Side-chain swaps in a nanobody against a DUF1257 domain-containing protein

The target is a DUF1257 domain-containing protein from Richelia intracellularis.

Target sequence: MSHFSTLRTKITDSEILTSSLNDLGIPVLINEDVRGYNGQHVCADIVAVLEGEYDLGWSRNADGSFDLIADLWGVAKKHNQTELINSINQKYAVNKTLKEVKQRGLQDANIKLVLK

Starting nanobody, numbered sequentially along the chain: QVQLVESGGGSVQAGGSLRLSCAASGKTSKINLVGWFRQAPGKEREGVAALSVIFGTTYYADSVKGRFTVSLDNAKNTVYLQMNSLKPEDTALYYCAASRYYRGDVLSPESYDYWGQGTQVTVSA

All structures and binding effects described here are computed and would need confirming by experiment.

The first trial puts leucine in place of the nanobody's Ser52 and serine in place of Thr57, a probable improvement in binding. Both lie in CDR2. Ser52 makes no lasting contact, whereas leucine grazes Glu15 on a target helix. Serine retains a hydroxyl and the hydrogen bond that threonine makes to Glu15. These small differences do not clearly explain the gain. This variant becomes the current lead.

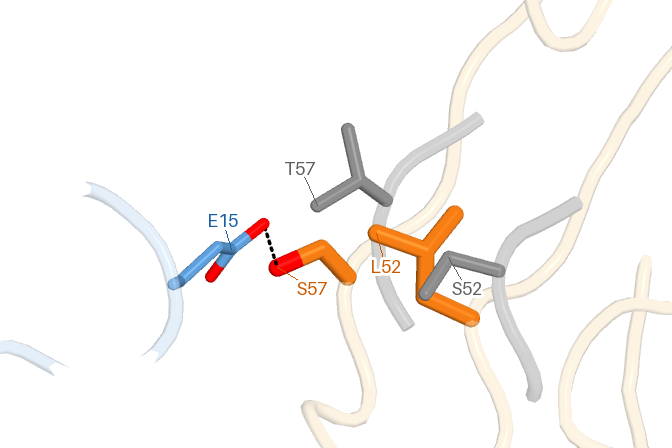
Leu52 and Ser57 near target Glu15, with old side chains gray, new ones orange and target residues blue. In every panel, a dashed line is a polar contact in that particular model; the discussion ignores those that don't recur across predictions.

Relative to the current lead, phenylalanine in place of Tyr101 with serine in place of Arg103 greatly weakens the predicted association. In CDR3, Tyr101 rests against the target's Leu29, while Arg103 brushes its Asn22 and Pro27. The variant, which lacks a hydroxyl and a positive charge, cannot be placed reliably and is dropped.

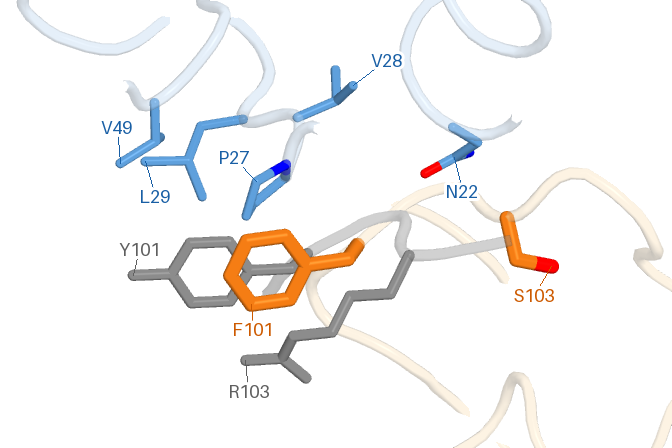
Phe101 and Ser103 with target Asn22, Pro27 and Leu29.

In predicted binding, leucine in place of both Tyr101 and Arg103 is a long step backward. No dependable binding arrangement emerges. Hydrophobicity alone may be insufficient beside the target's Leu29 and Pro27, although either swap could be responsible. The current lead stands.

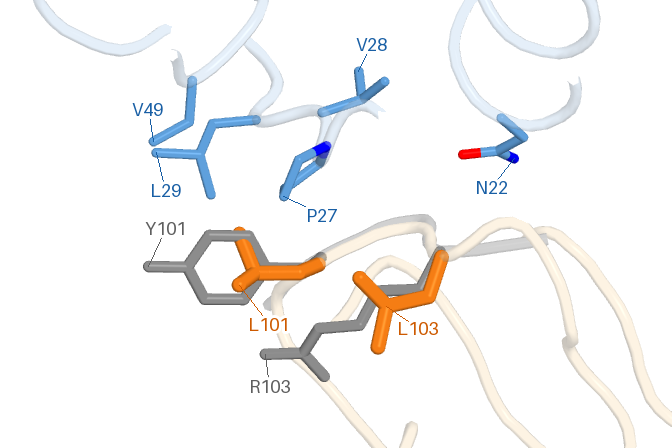
Leu101 and Leu103 with target Asn22, Pro27 and Leu29.

Lysine in place of Gly104 is a probable impairment, and a large one. This CDR3 glycine hydrogen-bonds through its backbone to the target's Asn22, whereas lysine simply lies against that residue. The exchange may be costly in this particular setting, and glycine stays.

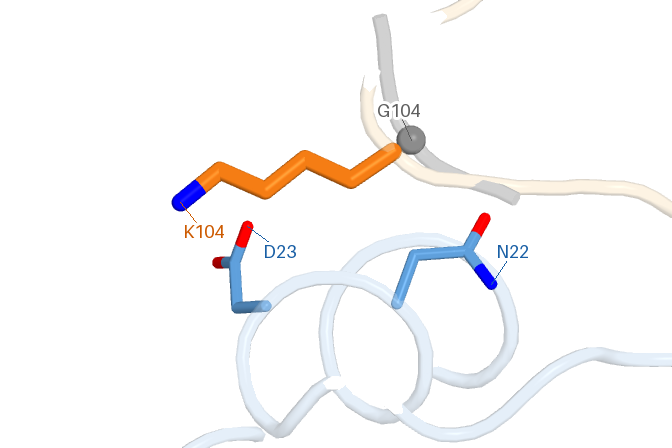
Lys104 with target Asn22 and Asp23.

Compared with the current lead, threonine in place of Phe55 with alanine in place of Tyr102 sharply weakens the modelled association. Phe55, in CDR2, covers Ser14, Glu15 and Thr18 of the target helix. Tyr102, in CDR3, touches the target's Thr18, Val28 and Ile30, and forms backbone hydrogen bonds to Asn22 and to the main chain of Val28. Stripped of both rings, the variant has no credible placement and is discarded.

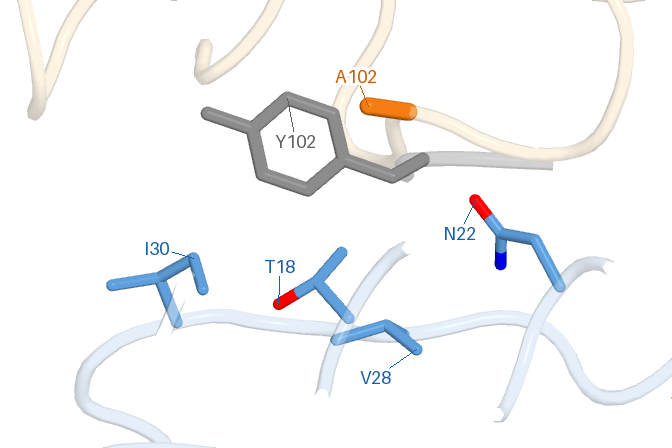
Ala102, overlaid on the earlier design's pose, with target Thr18, Asn22, Val28 and Ile30.

For expected binding, isoleucine in place of Phe55 with arginine in place of Ser57 is a major setback. Arginine could in principle pair with the target's Glu15, but no trustworthy complex results. Losing the ring against the helix or the compact hydrogen-bonding serine might each explain this, and neither swap is kept.

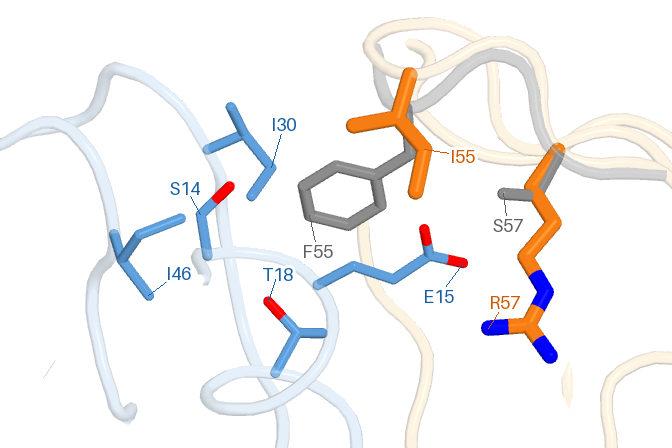
Ile55 and Arg57, overlaid on the earlier design's pose, with target Ser14, Glu15 and Thr18.

Tyrosine in place of Val106 is a probable improvement. The CDR3 valine has no persistent contact, but tyrosine hydrogen-bonds to the target's Asn22, and the nanobody's Arg103 now settles against target Pro27. A longer side chain with a polar tip plausibly reaches an amide that valine cannot. This design becomes the current lead.

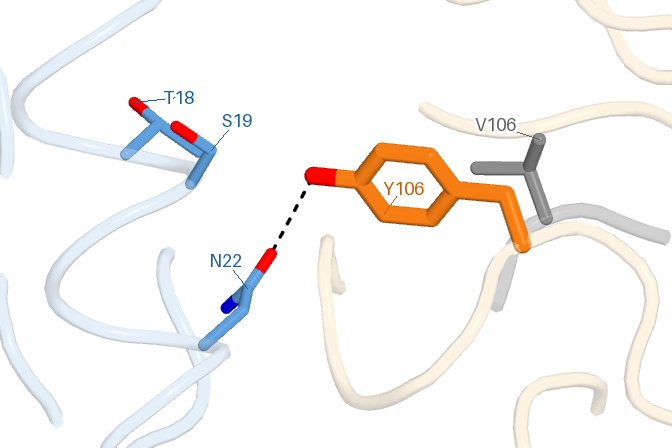
Tyr106 with target Thr18, Ser19 and Asn22.

Relative to the new current lead, threonine in place of Phe55, this time alone, greatly weakens the predicted association. The nanobody no longer finds a reliable position, so this swap suffices for a large loss. Threonine is presumably too small to cover the target's Ser14, Glu15 and Thr18 as the flat ring does. Phenylalanine remains.

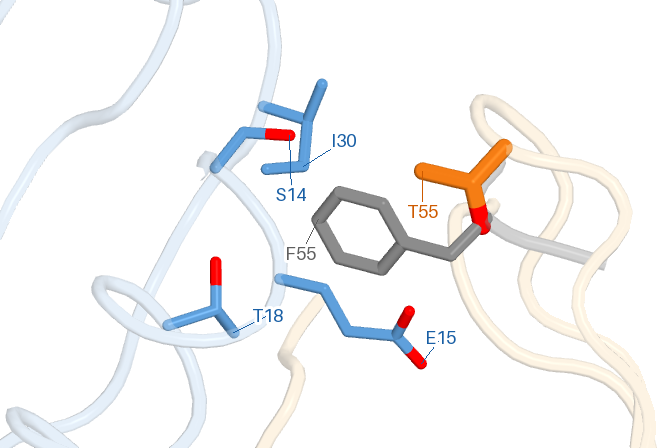
Thr55 with target Ser14, Glu15, Thr18 and Ile30.

In modelled binding, tyrosine in place of Ser57 with leucine in place of Arg100 is a long step backward. Ser57 hydrogen-bonds to the target's Glu15, and Arg100, in CDR3, leans on Leu29 in a target strand. Added bulk at the former or lost reach and charge at the latter could be why the variant's placement is uncertain. It is set aside.

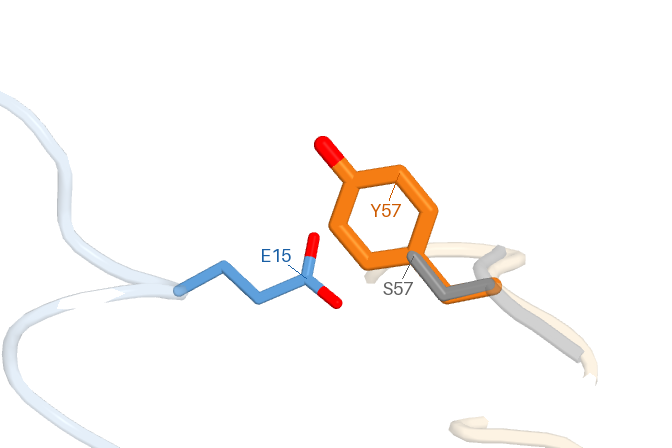
Tyr57, overlaid on the earlier design's pose, with target Glu15.

Valine in place of Phe55 with leucine in place of Arg103 is a probable impairment, and a severe one. The swaps replace residues that meet the target's helix and Pro27, respectively, and leave no convincing complex. The result fits a need for the ring at position 55, though leucine may contribute. The current lead is unchanged.

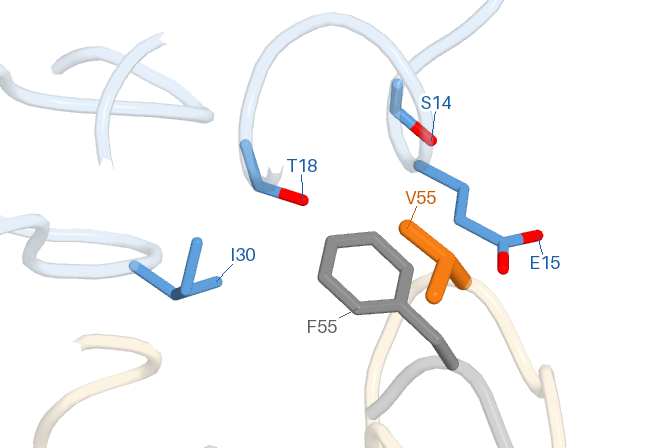
Val55 with target Ser14, Glu15, Thr18 and Ile30.

Against the current lead, arginine in place of Tyr102 with isoleucine in place of Gly104 weakens the computed association drastically. Tyr102 spans the target's Thr18 and Ile30 and bonds to its Asn22 and Val28, while Gly104 only skims Asn22. The variant has no settled position, perhaps because a flexible, charged side chain substitutes poorly for a ring on this partly nonpolar patch. Both swaps are dropped.

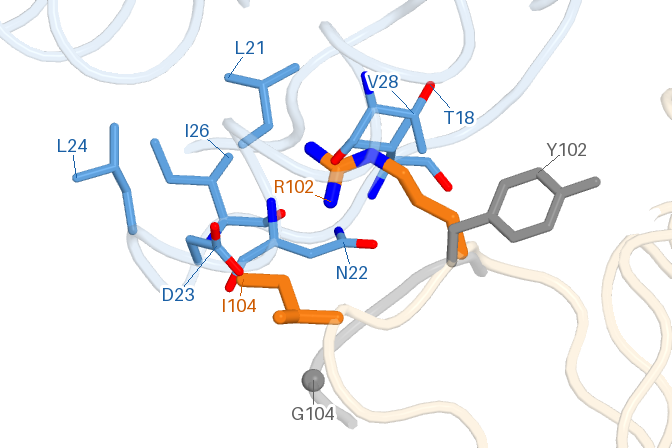
Arg102 and Ile104, overlaid on the earlier design's pose, with target Thr18, Asn22 and Val28.

For predicted binding, phenylalanine in place of Tyr101 with valine in place of Gly104 is a major setback. Phenylalanine keeps the ring that lies on the target's Pro27 and Leu29, yet the complex cannot be modelled with confidence. The missing hydroxyl may matter, or branched valine may distort CDR3. The current lead holds.

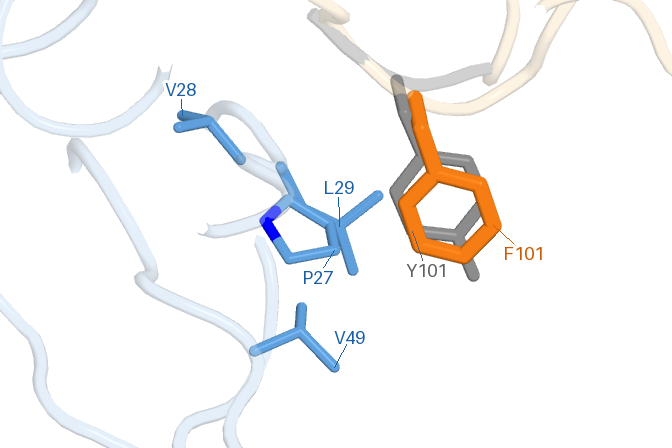
Phe101 with target Pro27, Val28, Leu29 and Val49.

Threonine in place of Ser57 with leucine in place of Tyr106 is a probable impairment. Threonine preserves the hydrogen bond to the target's Glu15. Leucine cannot bond to target Asn22 and makes no sustained contact, and the nanobody's Arg103 comes away from Pro27. Position 106 thus seems the likelier cause, and neither swap is adopted.

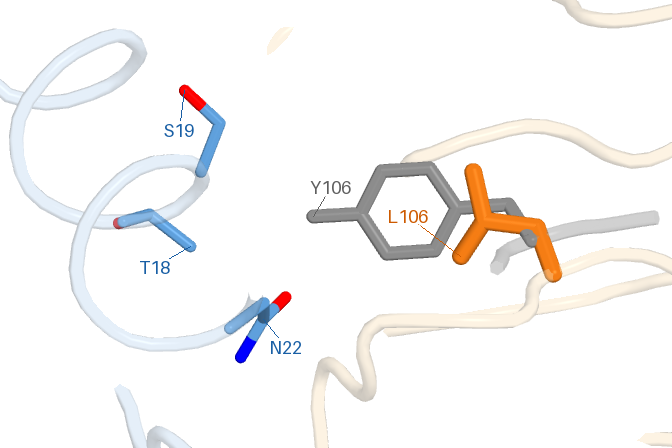
Leu106 with target Thr18, Ser19 and Asn22.

Relative to the current lead, glutamate in place of Ser57 with valine in place of Tyr101 greatly weakens the expected association. Glutamate replaces a hydrogen bond to the target's Glu15 with a nearby like charge, which probably repels it. Valine still meets target Pro27 and Leu29, but the nanobody's Asn32 and Ile54 lose contact with Ile30, as does Arg100 with Leu29. The variant is discarded.

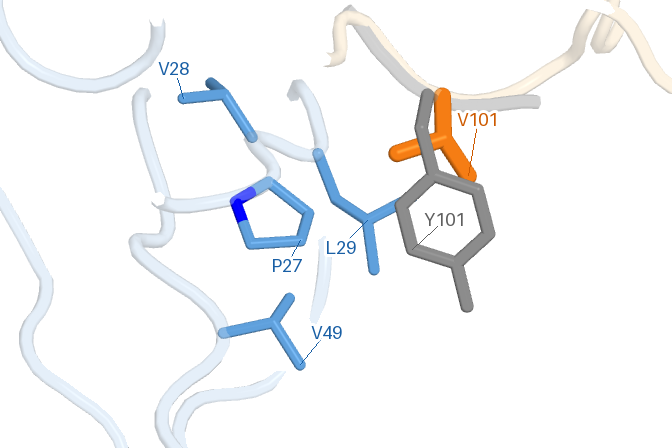
Val101 with target Pro27, Val28, Leu29 and Val49.

In predicted binding, tryptophan in place of Ile54 with lysine in place of Gly104 is an improvement. In CDR2, isoleucine touches the target's Ile30, and the broader tryptophan extends to Asn31 as well. Lysine lies against target Asn22, although the nanobody's Arg103 leaves Pro27. The same lysine fared poorly earlier, but Tyr106 is now present and Gly104 had already lost its backbone bond to Asn22. Tryptophan's extra coverage or this altered setting may explain the difference. Both swaps enter the current lead.

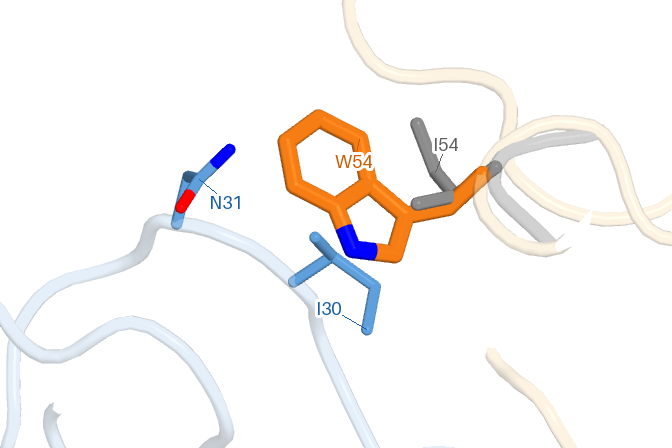
Trp54 with target Ile30 and Asn31.

Valine in place of Arg100 with histidine in place of Tyr106 is a probable impairment, and a large one. Arg100 now forms a salt bridge with the target's Glu32 besides touching Leu29, and uncharged valine cannot make that pairing. Histidine may be too short to bond to target Asn22. No reliable arrangement is found, and the current lead stays.

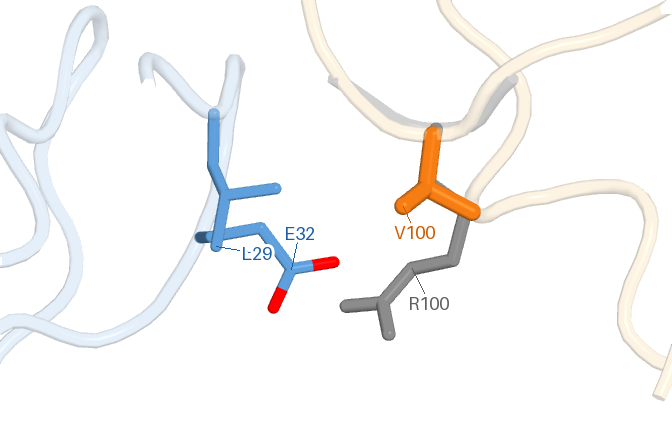
Val100 with target Leu29 and Glu32.

Compared with the current lead, isoleucine in place of Leu52 with valine in place of Phe55 sharply weakens the modelled association. Leu52 only grazes the target's Glu15, whereas Phe55 now reaches from the target helix to Ile30. Losing that ring is the more plausible reason the variant cannot be positioned, and it is not kept.

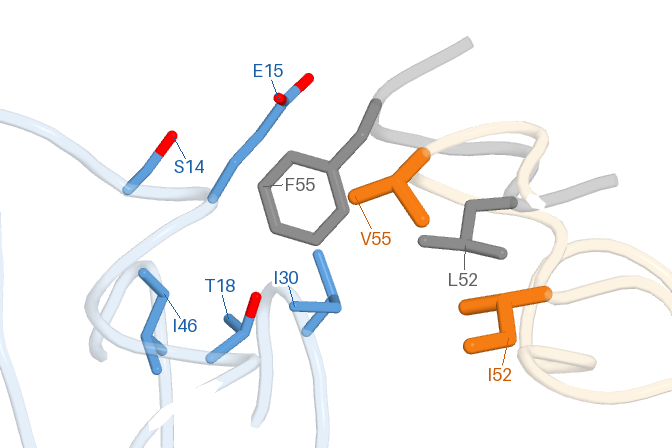
Ile52 and Val55 with target Ser14, Glu15, Thr18 and Ile30.

For expected binding, proline in place of Tyr106 is a long step backward. The hydrogen bond to the target's Asn22 disappears, and the nanobody's Phe55 loses contact with target Ile30. Proline lacks a polar tip and may also reshape the loop. Tyrosine is retained.

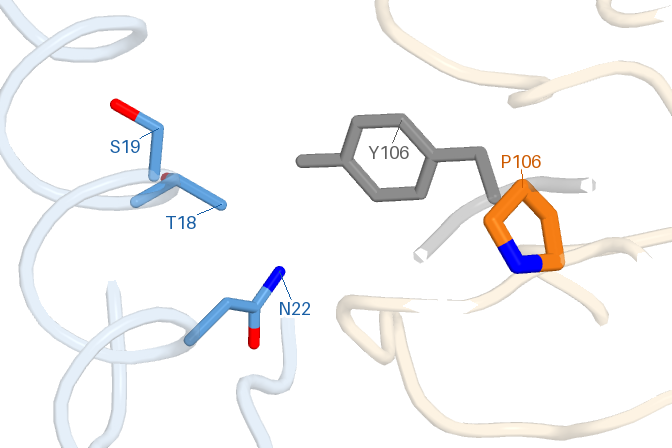
Pro106 with target Thr18, Ser19 and Asn22.

The best design overall carries Leu52, Trp54, Ser57, Lys104 and Tyr106. It has a confidently modelled interface and is predicted to bind far better than the starting nanobody.

Final sequence: QVQLVESGGGSVQAGGSLRLSCAASGKTSKINLVGWFRQAPGKEREGVAALLVWFGSTYYADSVKGRFTVSLDNAKNTVYLQMNSLKPEDTALYYCAASRYYRKDYLSPESYDYWGQGTQVTVSA

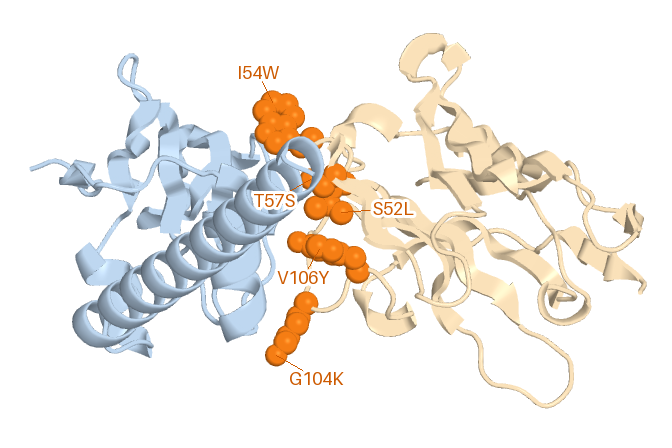
The final complex, with the target pale blue, the nanobody pale orange and the changed side chains as orange spheres.

On this target, the predictions favor aromatic side chains across the helix and the neighboring strand. The nanobody's Phe55 covers target Ser14, Glu15, Thr18 and Ile30, and Tyr102 spans Thr18 and Ile30 while its backbone bonds to Asn22 and Val28. Tyr101 lies on target Pro27 and Leu29, and Trp54 on Ile30 and Asn31. The evidence is most direct for Phe55, since the other three positions were only changed in pairs.

Around these rings, the models favor matched polar partners: a small hydroxyl at nanobody position 57 for target Glu15, tyrosine at 106 for Asn22, and the positive charges of Lys30, in CDR1, and Arg100 for Glu32. Lysine at 104 appears acceptable only in some settings. The predictions argue against shrinking the aromatic residues, bringing negative charge or bulk to position 57 beside the target's Glu15, and giving up the hydrogen bond from Tyr106 to its Asn22.